Student: The target is a heavy-metal-associated domain-containing protein from Coriobacteriia, possibly just one domain of it: MKRAYRLDGNLCAHCGNKIEDAVRNVEGVIDARVNFLTMRFTLEADDDLFPQALEESKRLFDAIEPGCTIRG

The starting design is an 80-residue minibinder: SNAAQEAAAAKYSLAERPGLRKRAMKVSDEAELRILAAKGPVTKKELRRIFDRLGKKYKVPPLIVEIAMKSMMHEYPVIN

The predicted pose of the binder on its target:
């Protein structure tokens, strides 16, 4: 499954890169992309693990850049 | 991994131009609505046309429009 999300708040390139790398290490994640220019997050993960991967992605955004949240 | 995004941010001083960032976000948001309304995959030519038109509408530099379009190509199926 691959889904795209709007990001709310503020994000710099450095934090975006750190989050992207961290999410790519989450169980079941095939790919992750953070675009800090357009404030978008793309998550691709195994269908069965996608809900858990999304929840862990939200935790990683909060841990690395509390000023930036995944909409929805 | 994000070298193109960093180069664009530096070139256009995006840290000092929150309005430009907001307009770039609108380009991506409206492009997504058009892709979803197409009821199937769009062609690369159609996607380019959509992004070029929106870049002009919101006065977003072509370099930033290109980055936004390439990001959208990873989010949705696009055919030749």
């Amino acid at each position: 499954m691959k889904r795209a999300y709007r990001l709310d708040g503020n994000l710099c390139a450095h934090c975006g890169n750190k989050i992207e790398d961290a999410v790519r290490n989450v169980e079941g994640v095939i790919d992750a992309r953070v675009n800090f220019l357009t404030m978008r997050f793309t998550l691709e993960a195994d269908d069965d693990l996608f809900p858990q991967a999304l929840e862990e992605s939200k935790r990683l955004f909060d841990a690395i850049e509390p000023g930036c949240t995944i909409r929805g | 991994s994000n070298a193109a995004q960093e180069a664009a941010a530096a070139k256009y001083s995006l840290a000092e131009r929150p309005g430009l960032r907001k307009r770039a976000m609108k380009v991506s948001d409206e492009a997504e609505l058009r892709i979803l309304a197409a009821k199937g995959p769009v062609t690369k030519k159609e996607l380019r046309r959509i992004f070029d038109r929106l870049g002009k509408k919101y006065k977003v530099p072509p370099l930033i429009v290109e980055i936004a379009m390439k990001s959208m190509m990873h989010e949705y199926p696009v055919i030749n």

How does it sit on the target?

Tutor: The structures and binding outcomes here are all computational predictions, not experimental measurements. In binder helix 1, Asn2 and Glu6 hydrogen-bond to target Asn17, while Gln5 and Ala9 meet the target loop carrying Phe36, Leu37 and Thr38. Binder Leu14 and Ile67 flank that leucine. Helix 2 runs past target Thr38 and Met39, with binder Asp29 pairing with target Arg6 and Arg40, and binder Glu32 with the latter. In helix 4, His74 and Glu75 rest on the target's strands.

Student: What does Ala68Val do? That helix 4 alanine only grazes target Thr38.

Tutor: It is disfavored by the calculation, so the starting design remains the baseline, our best so far. No reliable binding arrangement emerges; perhaps a branched side chain lacks room here.

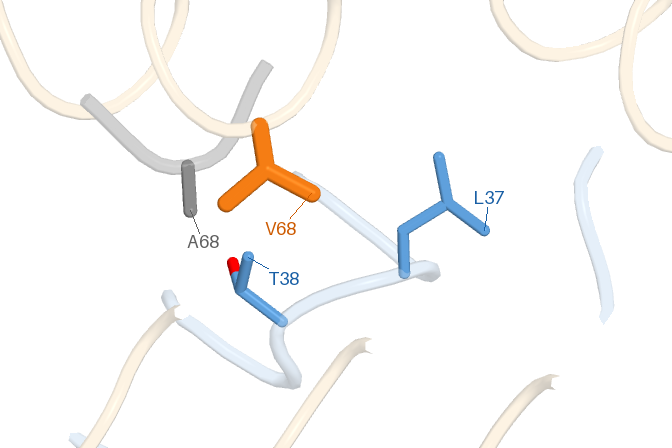
Ala68Val is shown near target Leu37 and Thr38, with the old side chain gray, the new one orange and target residues blue. Each close-up shows one of several predicted models, with close polar atoms joined by dashes; some don't hold up in repeat predictions, and the text doesn't count them.

Student: And Gln5Trp + Ile67Leu? Binder Gln5 hydrogen-bonds to the backbone of target Val34 and Phe36 and lies against target Asn35, Phe36 and Leu37. Binder Ile67 also touches that leucine.

Tutor: The calculation disfavors this candidate and cannot place it with confidence. Tryptophan probably cannot reproduce glutamine's hydrogen bonds, but either change could be responsible.

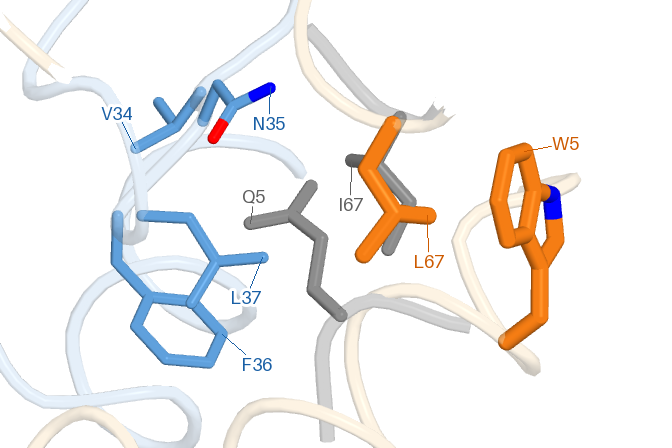
Gln5Trp + Ile67Leu is laid onto the baseline pose beside target Val34, Asn35, Phe36 and Leu37.

Student: What about Arg21Gln + Ser71Arg? Binder Arg21, in helix 2, hydrogen-bonds to target Asn10 and the Leu11 backbone and touches target Met39. Binder Ser71, in helix 4, brushes target Asn35.

Tutor: This pair is strongly disfavored, with no dependable placement. The shorter glutamine might lose hydrogen bonds, or the new arginine might crowd the interface.

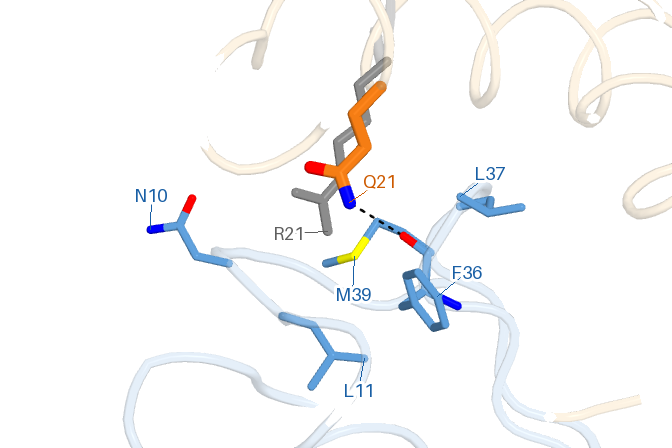
Arg21Gln appears with target Asn10, Leu11 and Met39.

Student: How does Gln5Lys + Glu75Arg fare? Binder Gln5 holds the target backbone, while binder Glu75 contacts target Ala4 and Thr42 and forms a salt bridge with target Arg40.

Tutor: The calculation disfavors it heavily, leaving its contacts uncertain. Reversing the charge beside target Arg40 plausibly turns attraction into repulsion, and lysine lacks glutamine's ability to both donate and accept hydrogen bonds.

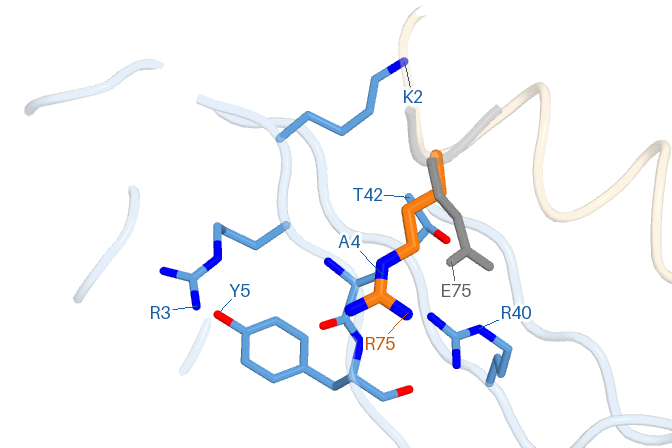
Glu75Arg is overlaid on the baseline pose near target Ala4, Arg40 and Thr42.

Student: Take Glu6Gln. The binder's glutamate touches target Ala13 and hydrogen-bonds to target Asn17.

Tutor: The calculation is essentially indifferent, and the baseline stays. Glutamine touches target Ala13 and Phe36 but loses the hydrogen bond, and binder Asn2 stops nestling against target Asn17. The gains and losses may cancel.

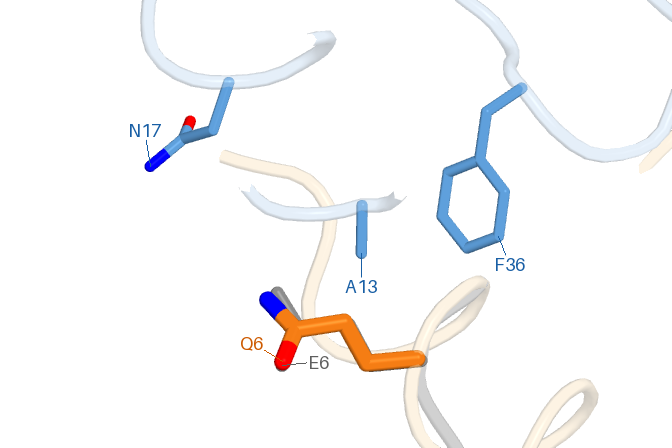
Glu6Gln is drawn with target Ala13, Asn17 and Phe36.

Student: And Glu6Gln + Leu14Ile? Alongside that same glutamate, it changes a binder loop leucine that rests against target Leu37.

Tutor: This candidate is favored and becomes the baseline. Binder Gln6 touches target Ala13, and binder Ile14 keeps the contact with target Leu37. Since Glu6Gln alone is neutral, isoleucine seems to make the difference, at least in this pairing. Its branching may suit the loop, though the contacts don't explain the gain.

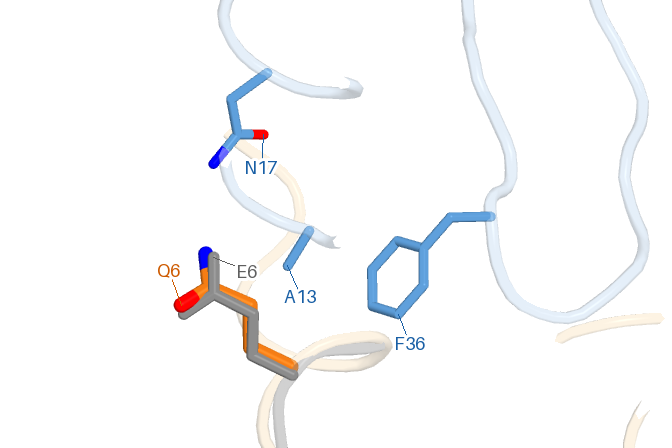
The Glu6Gln change appears beside target Ala13, Asn17 and Phe36.

Student: What happens with Gln5Asn + Glu75His, where the old residues bond to the target backbone and target Arg40, respectively?

Tutor: It is disfavored by a wide margin and finds no convincing fit. Asparagine keeps the amide but may fall short of the backbone, while histidine lacks the negative charge for a salt bridge.

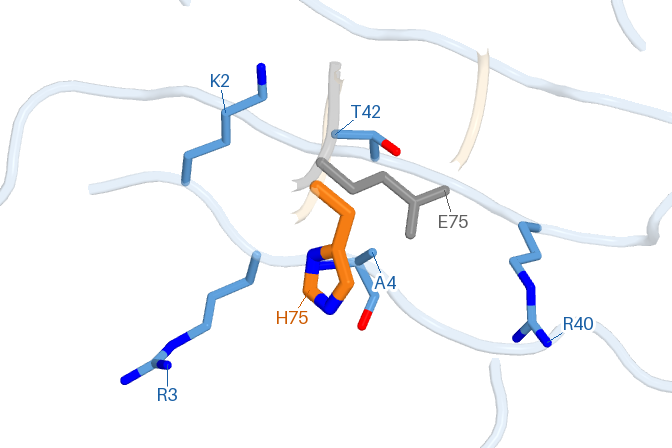
Glu75His is shown near target Ala4, Arg40 and Thr42.

Student: Consider Gln6Glu + Met25Pro. Binder Gln6 touches target Ala13, and binder Met25, in helix 2, lies against target Thr38 and Met39.

Tutor: The calculation strongly disfavors it, and the complex is uncertain. Proline is the likelier culprit, since it disrupts helices and position 6 merely regains its starting residue, but neither change is isolated here.

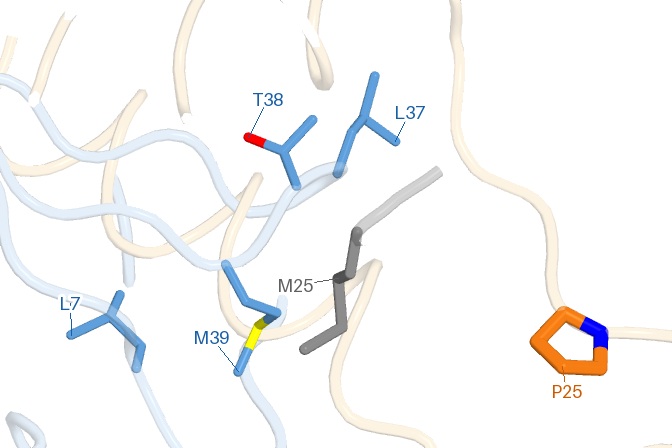
Met25Pro is superimposed on the baseline pose by target Leu37, Thr38 and Met39.

Student: What of Ser71Arg alone, replacing the serine that skims target Asn35?

Tutor: It is sharply disfavored, without a trustworthy pose. A lightly contacting position may still have little spare room. This change could therefore account for the Arg21Gln + Ser71Arg result, leaving the effect of Arg21Gln unknown.

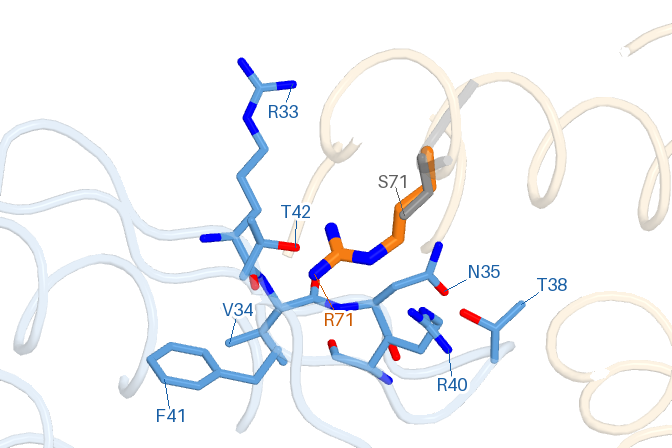
Ser71Arg is laid onto the baseline pose among target Arg33, Asn35, Thr38 and Arg40.

Student: How about Gln5Asn + Glu75Gln, at the binder residues that hold the target backbone and target Arg40?

Tutor: The calculation disfavors it greatly and gives no clear arrangement. One change shortens an amide and the other removes a charge, suggesting that reach at position 5, charge at position 75, or both matter.

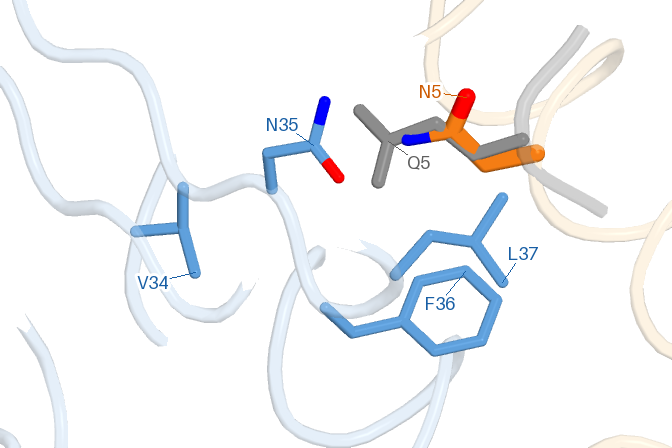
Gln5Asn is drawn beside target Val34, Asn35, Phe36 and Leu37.

Student: And Ser28Gly + Glu75Arg? Binder Ser28 sits against target Thr38, and binder Glu75 pairs with target Arg40.

Tutor: This candidate is heavily disfavored, its position on the target unresolved. Glycine may loosen helix 2, and arginine may repel target Arg40; their shares cannot be separated.

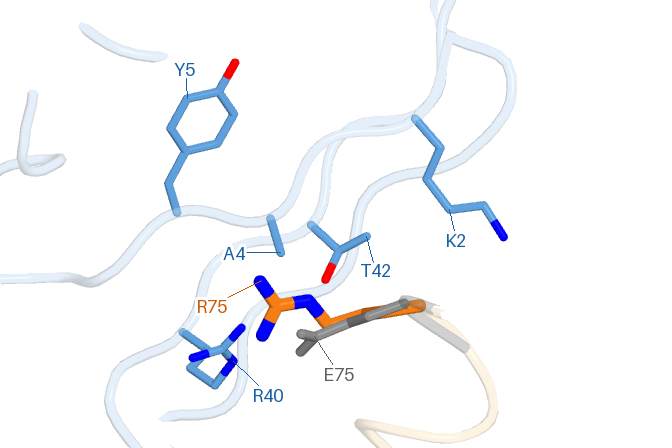
Glu75Arg is placed on the baseline pose beside target Lys2, Ala4, Arg40 and Thr42.

Student: What does Ile67Lys do to the helix 4 residue touching target Leu37?

Tutor: The calculation comes out strongly against it, with no reliable fit. Lysine probably puts a charge where the target's leucine needs a nonpolar neighbor.

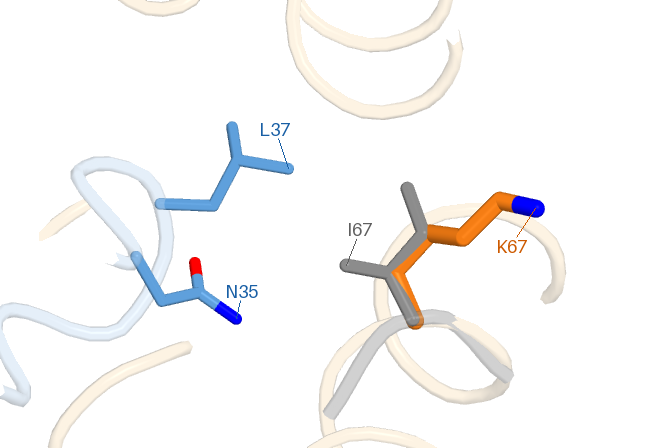
Ile67Lys appears with target Asn35 and Leu37.

Student: Then Asn2Ser + Ala9Leu? In the baseline, binder Asn2 hydrogen-bonds to target Asn17, and both old residues contact target Phe36.

Tutor: The pair is strongly disfavored, and its contacts cannot be trusted. Serine may be too short to replace asparagine, or leucine too bulky beside the aromatic ring.

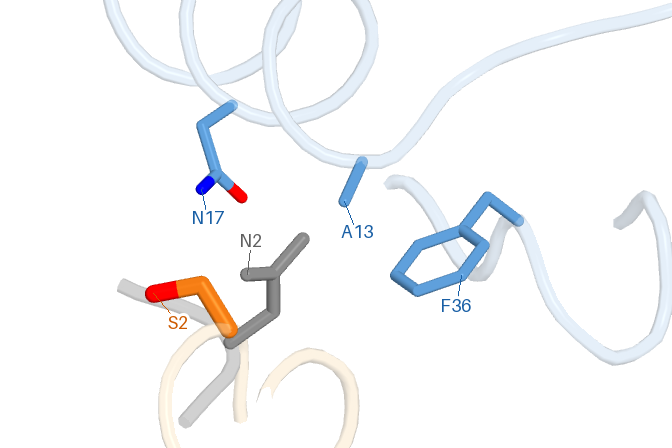
Asn2Ser is shown with target Ala13, Asn17 and Phe36.

Student: What about Ala8Val + Ala68Thr? These alanines, in helices 1 and 4, just reach target Leu37 and Thr38, respectively.

Tutor: The calculation disfavors it severely and settles on no firm pose. Both replacements branch close to the backbone, which helices tolerate less well than alanine. That would also fit Ala68Val, as would crowding.

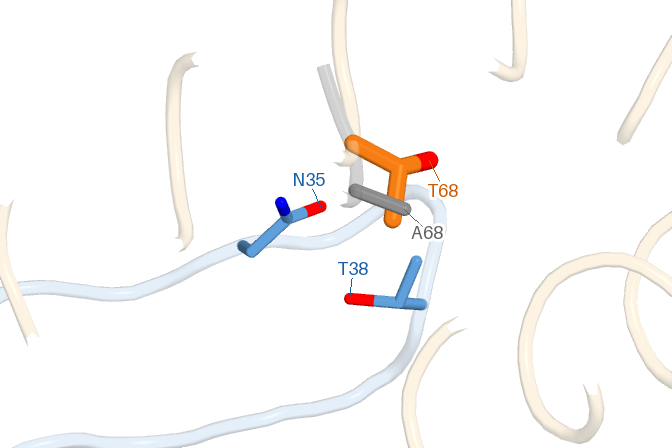
Ala68Thr is drawn near target Asn35 and Thr38.

Student: And Glu32Lys? In the baseline, this helix 2 glutamate forms salt bridges with target Arg6 and Arg40.

Tutor: It is disfavored by a large margin, with no credible placement. The likely reason is that a positive side chain now faces two positive arginines.

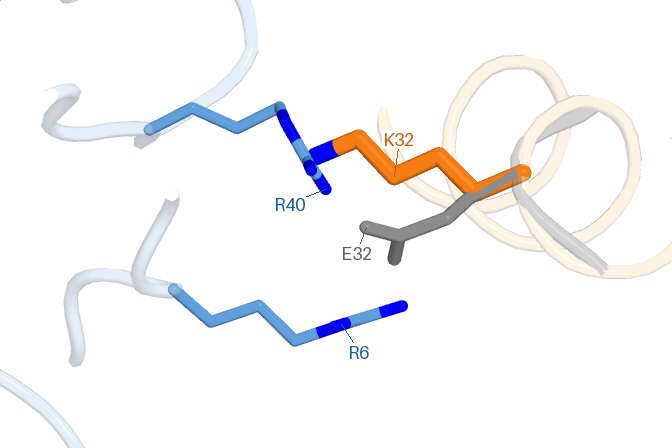
Glu32Lys is overlaid on the baseline pose by target Arg6 and Arg40.

Student: How does Met25Glu fare, replacing the methionine against target Thr38 and Met39?

Tutor: The calculation favors it, and it joins the baseline. Glutamate keeps both contacts and also lies against target Arg6, forming a salt bridge. That charge pairing plausibly outweighs the loss of binder Arg21's hydrogen bond to the target Leu11 backbone.

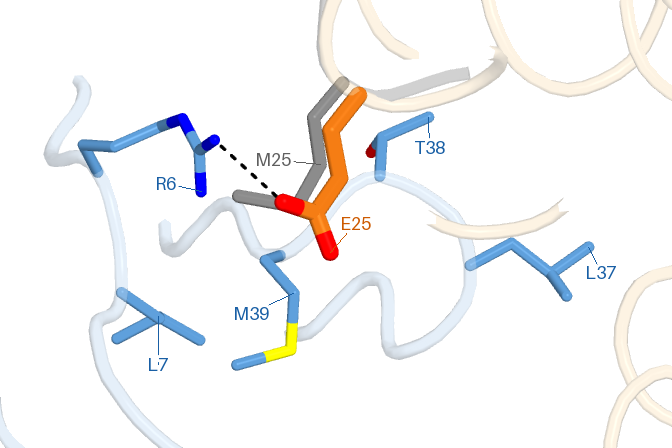
Met25Glu appears among target Arg6, Thr38 and Met39.

Student: What of Arg21Lys + Ile35Val? Binder Arg21 now hydrogen-bonds to the target Phe36 backbone and touches target Met39. Binder Ile35, also in helix 2, has no consistent contact with the target.

Tutor: This candidate is favored, so both changes carry forward. Lysine makes the same contacts as arginine, and valine still has no lasting target partner. The contacts don't explain the gain, and neither change can take sole credit.

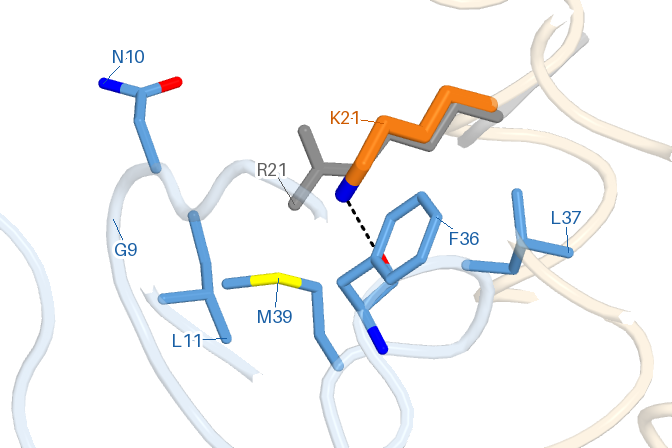
Arg21Lys is shown near target Asn10, Leu11, Phe36 and Met39.

Student: And Gln5Glu + Glu32Leu? Binder Gln5 still bonds to the backbone of target Val34 and Phe36, and binder Glu32 pairs with target Arg40.

Tutor: The calculation strongly disfavors it and leaves the pose in doubt. Glutamate cannot donate a hydrogen bond as glutamine does, and leucine cannot form a salt bridge; either loss could matter.

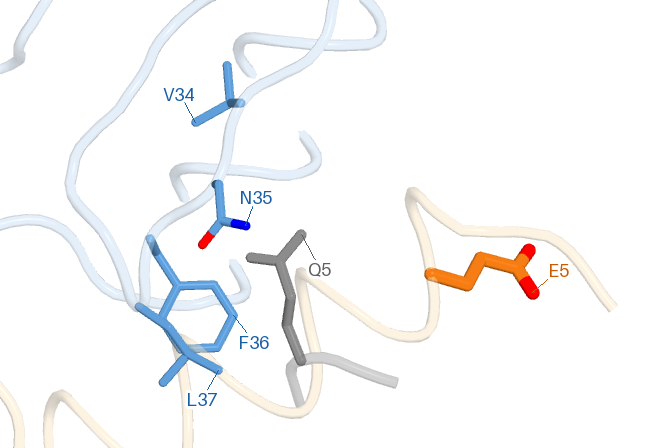
Gln5Glu is laid onto the baseline pose beside target Val34, Asn35, Phe36 and Leu37.

Student: Which design comes out best overall?

Tutor: The one carrying Glu6Gln + Leu14Ile + Arg21Lys + Met25Glu + Ile35Val. It is strongly favored over the start, with a confidently predicted interface. Its sequence is: SNAAQQAAAAKYSIAERPGLKKRAEKVSDEAELRVLAAKGPVTKKELRRIFDRLGKKYKVPPLIVEIAMKSMMHEYPVIN

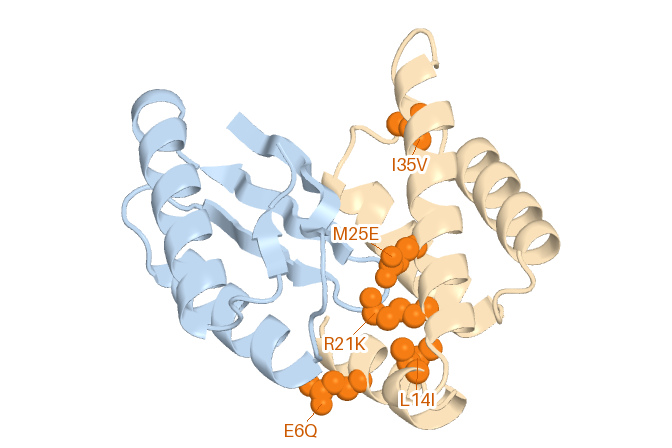
The whole final complex shows the target in pale blue and the binder in pale orange, with side chains that differ from the start as orange spheres.

Student: So what does this target want from a binder?

Tutor: The predictions favor acidic side chains facing the target's arginines: binder Glu25 and Asp29 at target Arg6, and binder Glu32 and Glu75 at target Arg40. They also favor a close fit around the target loop, with binder Ala9 against target Phe36, binder Ile14 and Ile67 against target Leu37, and binder Ser28 against target Thr38.

Hydrogen bonds complete the modelled interface. Binder Gln5 and Lys21 reach the target backbone, binder Asn2 holds target Asn17, and binder His74 engages target Lys2, Asp31 and Arg33. Binder position 6 accepts either glutamate or glutamine. Every candidate replacing binder Gln5 or Glu75 is disfavored, though neither is ever changed alone.

On the binder, the predictions argue against lysine at 32 or 67, arginine in place of the small Ser71, and branched replacements for Ala68. Less certainly, they also discourage proline or glycine along the contact face of helix 2.